The target is cytochrome c from Betaproteobacteria.

Target sequence: MKKLLILLSLVSICTLANAADEPSPAALAGSNGCLICHNASQKLVGPAFKAIAEKYQGQADAQKTLVNKVRNGGAGSWGKIPMPAHPEATEAHLNTIVAWILKGSPS

Starting binder: DENMVEERLRMLDLADTDVEEFAILFSIAFILVKRGEKKKARKFLKKALKKLKKIKNPEFREKREKMAERLAEKLANN

Predicted complex (target, then binder):
């Protein structure tokens, strides 16, 4: 009884530690500077994330297209101020951020 | 290297609103903090905060003041 309860407690600590070690997609967006120009619901310099998700809804190539646009930057469908390139962002981070945006940027 | 700041300075020339100017100036400060260029980062952060004072929406301003506070903490801690 006591030894089994200790083992269950240790397992719970391990699973919490793993979840706490990975940054959320929102935190990755923040640390890569995305939230300076974007937010979920309102246009700032760039479009709202919800507007991006709506535009690309149902497009099979949306993930790859958006990752390339964020990495390389450029003027686009949204306005006259181009999005700057993000050469310092890792492919893994961009994939996570873009997937989160395409899901509607859930909290 | 210098391309990222110059790119944002060109974006600033296209800005039409205080919201846009704030965001672009703040993004320059953000990059400069990540590069360890503290003196330049402080100058751009100060310029960004001057624009922020012109933005009247208090909820918008409060959120951006919190972003600026977090960035300023990195400048103080390094």
């Amino acid at each position: 009884m006591k030894k089994l309860l200790i083992l269950l407690s240790l397992v719970s600590i391990c699973t919490l530690a793993n979840a706490a070690d990975e940054p959320s997609p929102a935190a990755l967006a923040g640390s890569n500077g995305c939230l300076i120009c974007h937010n979920a619901s309102q246009k700032l310099v760039g479009p709202a994330f919800k507007a991006i998700a709506e535009k690309y809804q149902g497009q099979a190539d949306a993930q790859k297209t958006l990752v390339n646009k964020v990495r390389n930057g450029g003027a686009g469908s949204w306005g006259k101020i181009p999005m700057p390139a993000h050469p310092e962002a890792t492919e893994a981070h961009l994939n996570t951020i873009v997937a989160w945006i395409l899901k509607g940027s859930p909290s | 290297d210098e391309n990222m700041v110059e790119e944002r300075l060109r974006m600033l020339d296209l800005a039409d609103t205080d919201v846009e100017e704030f965001a672009i100036l703040f993004s320059i400060a953000f990059i400069l903090v990540k590069r360890g260029e503290k003196k330049k980062a402080r100058k751009f952060l100060k310029k960004a905060l001057k624009k922020l004072k012109k933005i009247k929406n208090p909820e918008f301003r409060e959120k951006r003041e919190k972003m600026a506070e977090r960035l300023a903490e990195k400048l103080a801690n390094n």

Every structure and outcome here was computed, and none was measured.

The first design made the replacements D1S and R35H. The binder's D1 had no lasting target contact, and R35, in helix 2, grazed the target's E88. By the model, the pair was far more likely to bind than the start, and it became the incumbent. H35 hydrogen-bonded to E88 while S1 stayed uninvolved, which suggests the new bond helped, though neither replacement was tested alone.

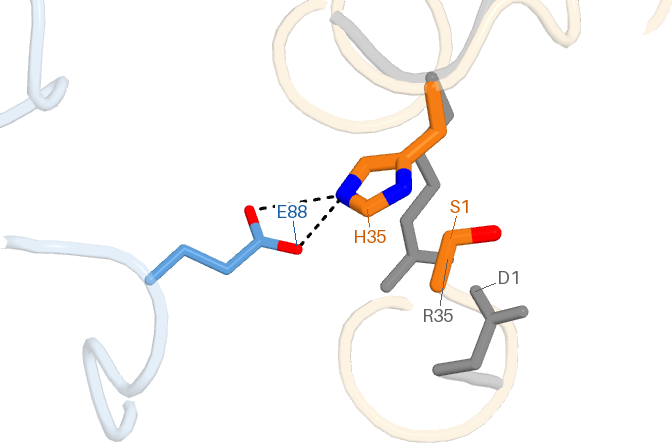
R35H and D1S with the target's E88, showing old side chains in gray, new ones in orange and target residues in blue. Only one of the repeated predictions is pictured each time, with dashes for its possible hydrogen bonds; the text counts only contacts that most of the models share.

Next came E7I and R64Q. In helix 1, E7 lay against the target's P84 and hydrogen-bonded to its A85 backbone; in helix 4, R64 skimmed target residues L35, I36 and L44. The model rated this design less likely to bind than the incumbent. I7 kept the proline contact, but its hydrocarbon side chain could not hydrogen-bond, and Q64 found no steady partner. Either loss may have mattered.

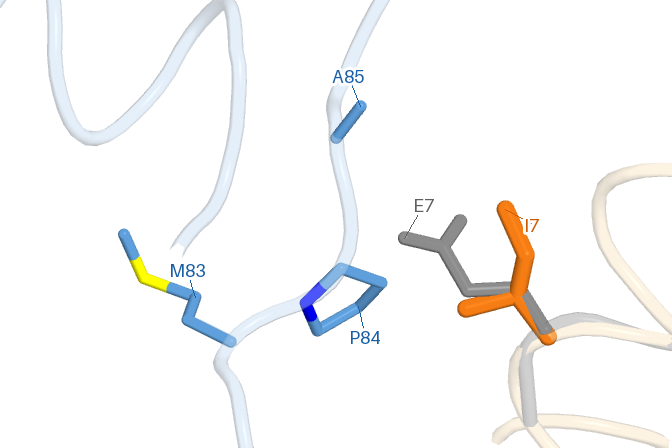
E7I beside the target's M83, P84 and A85.

E7N and R8L changed two helix 1 neighbors that both rested on the target's P84. Predicted binding became far less likely. L8 still met P84, but N7 disengaged, and other contacts shifted, with both gains and losses. Asparagine may have been too short to reach the target's A85 backbone.

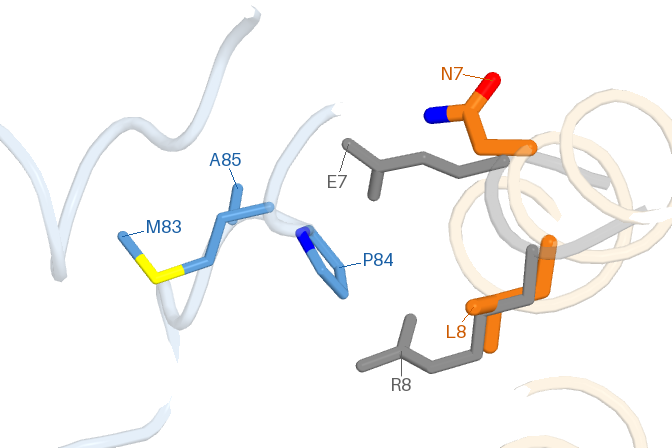
R8L and E7N with target residues M83, P84 and A85.

D16E lengthened a binder loop residue that formed a salt bridge with the target's K80. The model found it about as likely to bind, and the incumbent stayed. E16 kept the bridge and added packing against K80, so either acid seemed to serve.

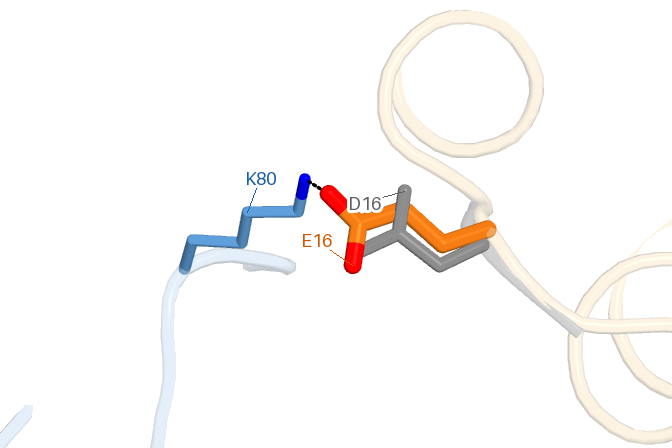
D16E and the target's K80.

E7R, on its own, reversed the charge of the residue that met the target's P84 and A85. This design was far less likely to bind, by the model. R7 held no steady target contact. A likely reason is that glutamate can accept a hydrogen bond from a backbone amide, whereas arginine's side chain is a donor.

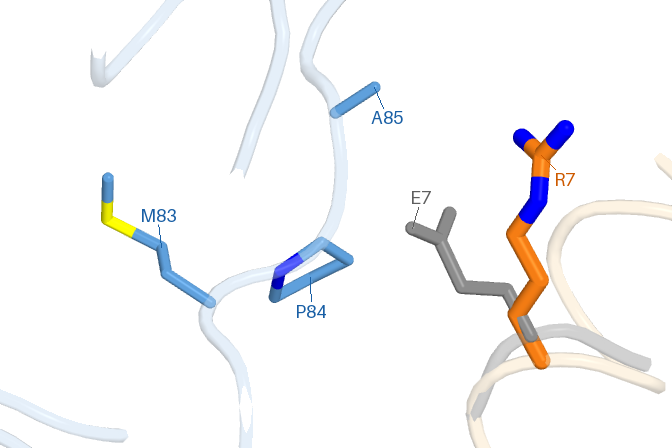
E7R near the target's M83, P84 and A85.

K34G removed a helix 2 side chain that only brushed the target's S31 in the incumbent. The computed likelihood of binding was essentially unchanged, and K34 was retained. G34 had no lasting contact, suggesting that the light touch had contributed little.

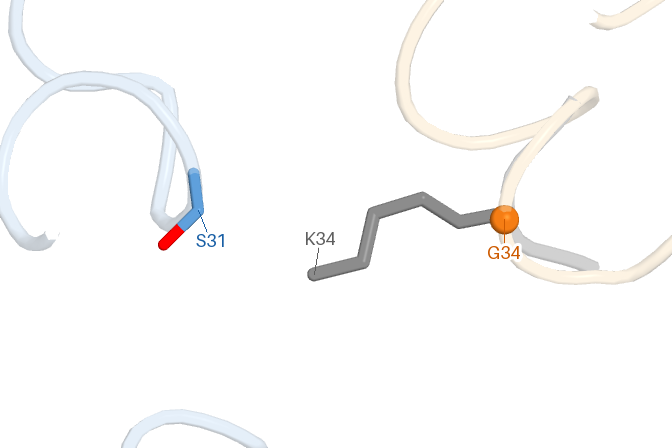
K34G with the target's S31.

The next design combined R8A and S27E. R8 had leaned on the target's P84, and S27, in helix 2, on its I36. The model judged binding far less likely. It could not place the binder reliably, so there were no contacts to explain the result, though a larger, charged side chain would plausibly sit poorly against isoleucine.

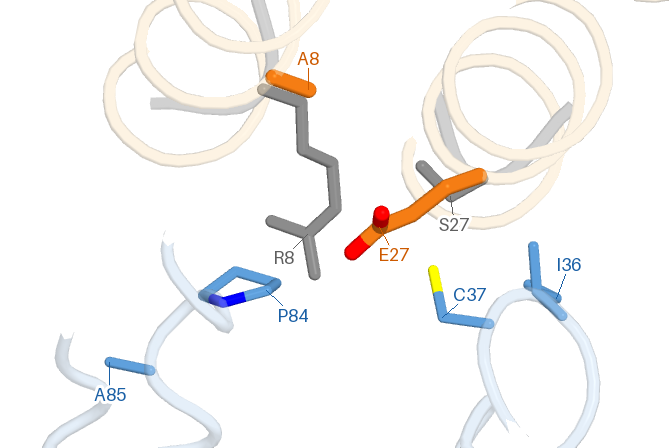
S27E and R8A with the target's I36, C37, P84 and A85.

A23G came with K51H. In helix 2, A23 lightly touched the target's I36, C37 and V45, while K51, in helix 3, had no steady partner on the target. This design was more likely to bind, by the model, and both replacements passed into the incumbent. G23 grazed I36 and V45, and H51 stayed off the interface. Elsewhere, the binder's M4, V19 and F60 gained packing against the target's P87, L44 and Q42, respectively, while binder E20 left V45. Removing a methyl group may have let the binder settle differently, but the two effects were not separated.

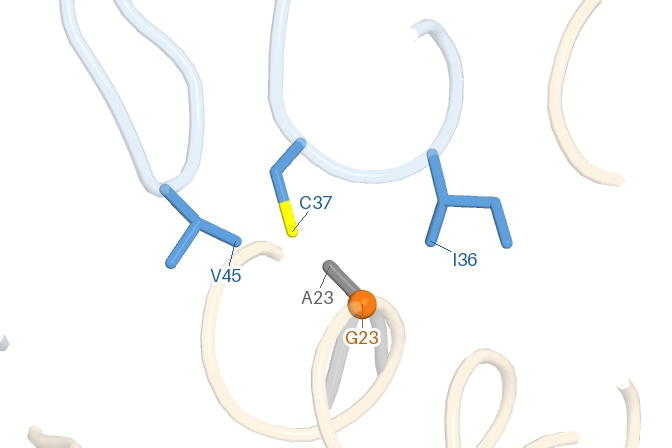
A23G alongside target residues I36, C37 and V45.

F26M and S27A altered two helix 2 residues that pressed against the target's I36. Binding was far less likely in the prediction. Both new side chains only skimmed I36, and the binder's R64 and M67 lost their hold on the target's L35, although binder I24 gained contact with target V45. Looser packing around the hydrophobic I36 was the probable cost.

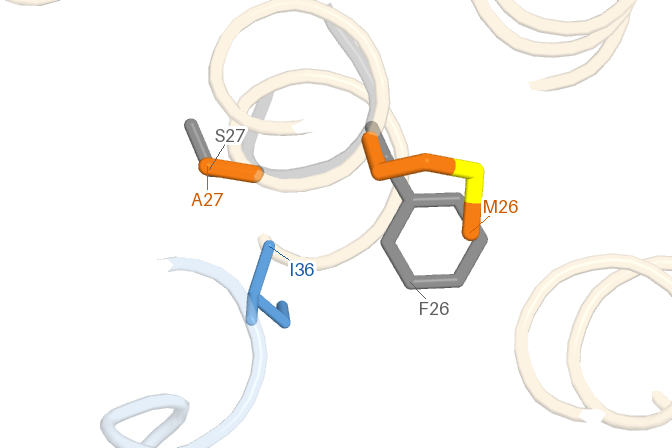
F26M and S27A with the target's I36.

M4E was paired with H51K. In helix 1, M4 lay across the target's P87 and E88; H51 had no target partner. The model made this design far less likely to bind. E4 put a negative charge near E88, the restored K51 remained uninvolved, and helix 4 lost some packing. Repulsion between the acids was a plausible cause, though M4E was not tested alone.

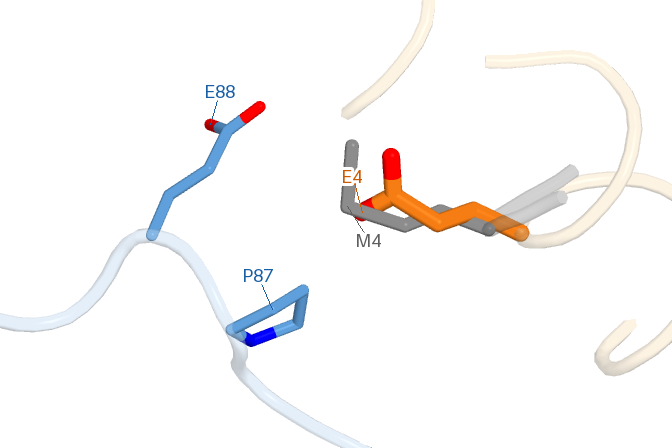
M4E next to the target's P87 and E88.

L14W and E20I replaced residues in helices 1 and 2 that both touched the target's I81, with L14 also making a backbone hydrogen bond to its K80. The result was far less likely to bind, according to the model. No dependable arrangement of the complex emerged, leaving the cause unclear.

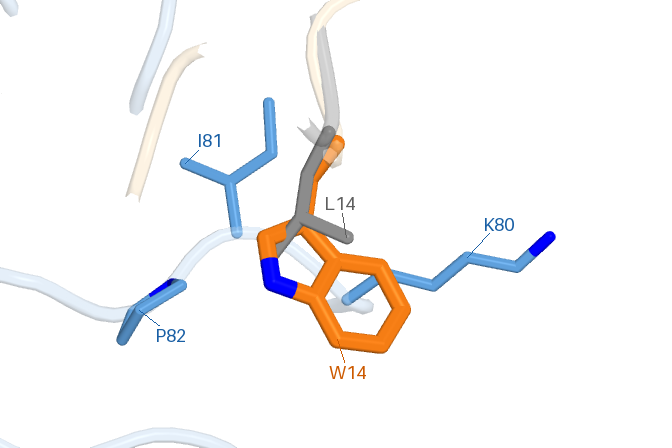
L14W with target residues K80, I81 and P82.

E7W and R8Q revisited the pair on the target's P84, including the glutamate bonded to its A85. The predicted chance of binding fell steeply. W7 spread over the target's P82, M83 and P84, and Q8 still touched P84, but the hydrogen bond was gone and the binder's M4 and M11 lost packing. The large ring apparently could not make up for those losses.

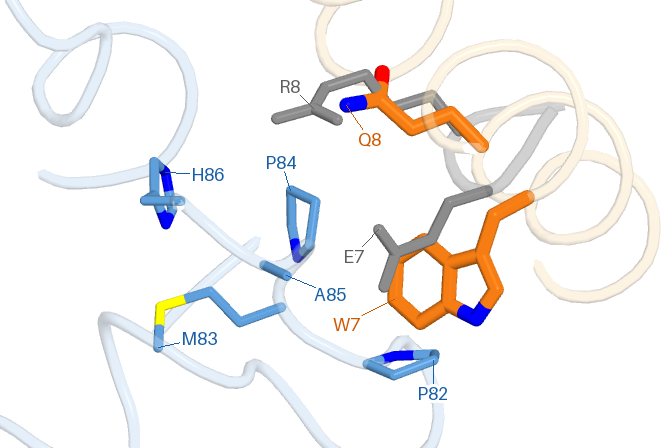
E7W and R8Q along the target's P82 to H86.

In another design, M4W replaced the methionine on the target's P87 and E88, and F26I the aromatic ring on its I36. By the model, binding was far less likely. The binder's position was too uncertain for contacts to be read, so neither replacement could be singled out.

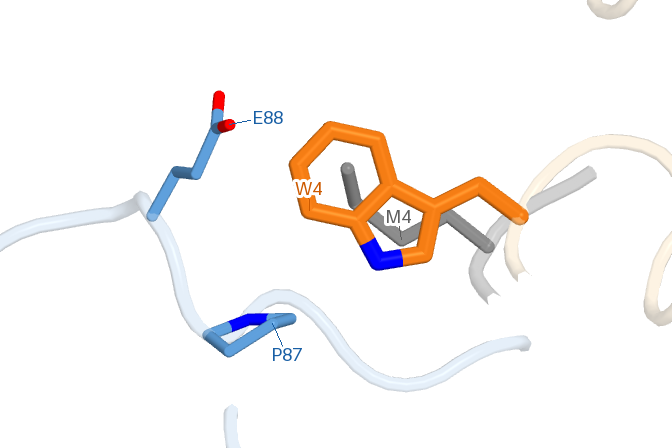
M4W with the target's P87 and E88.

R64Y changed a helix 4 arginine that, in this incumbent, hydrogen-bonded to the backbone of the target's L35. The model found the design more likely to bind, and it became the incumbent. Y64 bonded to the target's I36 backbone and rested against its L44. The binder's E59 also gained a hydrogen bond to target Q42, and binder K63 to the backbones of target L35 and H38. Tyrosine probably suited this spot by offering both a hydroxyl for the backbone and a ring for the leucine.

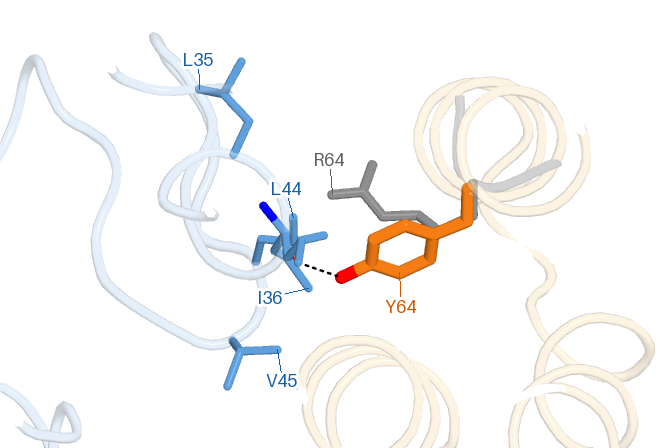
R64Y among the target's L35, I36, L44 and V45.

L14A and K34R followed. L14 had engaged the target's K80 and I81, and K34 was by now hydrogen-bonded to its S31 backbone. This pair proved far less likely to bind in the model. A14 touched K80 but lost the backbone bond and the I81 packing, while R34 traded S31 for a salt bridge with the target's E88. Since K34 had earlier seemed dispensable, losing leucine was the likelier cause, though this remained unproven.

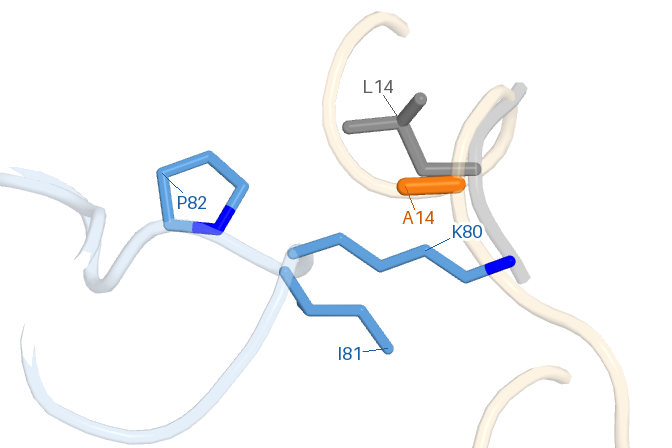
L14A beside the target's K80, I81 and P82.

L14W and G23W put tryptophans where leucine had met the target's K80 and I81 and glycine had brushed its I36 and V45. Modelled binding was far less likely than for the incumbent. W14 made only glancing contact, while W23 lay against the target's C37, V45, I81 and P84. The binder's E7 lost its hydrogen bond and M11 lost packing, suggesting that the added bulk displaced helix 1.

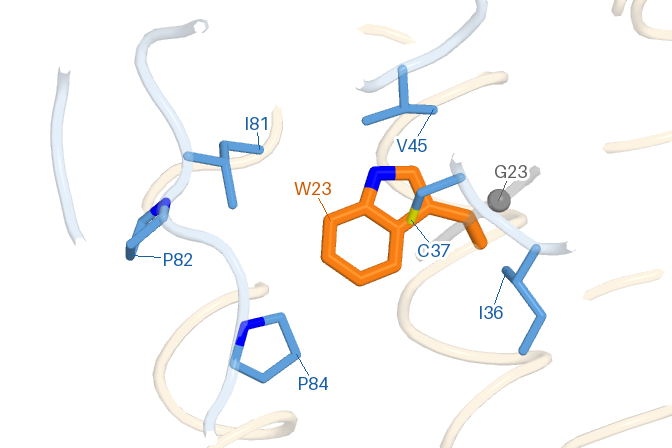
G23W with the target's I36, C37, V45, I81, P82 and P84.

The best design overall carried D1S, A23G, R35H, K51H and R64Y. By the model, it was far more likely to bind than the start, and its interface was predicted with confidence.

Final binder: SENMVEERLRMLDLADTDVEEFGILFSIAFILVKHGEKKKARKFLKKALKHLKKIKNPEFREKYEKMAERLAEKLANN

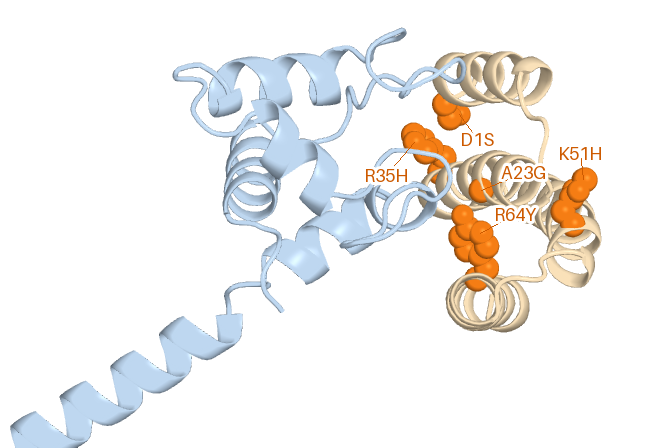
The whole final complex, with the target in pale blue, the binder in pale orange and side chains that differ from the start as orange spheres.

Against this target, the predictions favored a binder whose helix 1 lay closely along the target's loop from K80 to E88. That meant methionines at binder positions 4 and 11 for the prolines, leucine at 14 for I81, and glutamate at 7 for the A85 backbone. Nearby, either acid at position 16 paired with the target's K80, and histidine at 35 reached its E88.

Around the target's L35, I36 and L44, the favored binder kept F26, S27, F30, F60 and M67 for packing, with a tiny residue at 23 and tyrosine at 64. The predictions argued against replacing binder E7 and, on the less direct evidence of paired replacements, against acids at 4 or 27, loss of the ring at 26, alanine at 14, and tryptophan at 4, 14 or 23.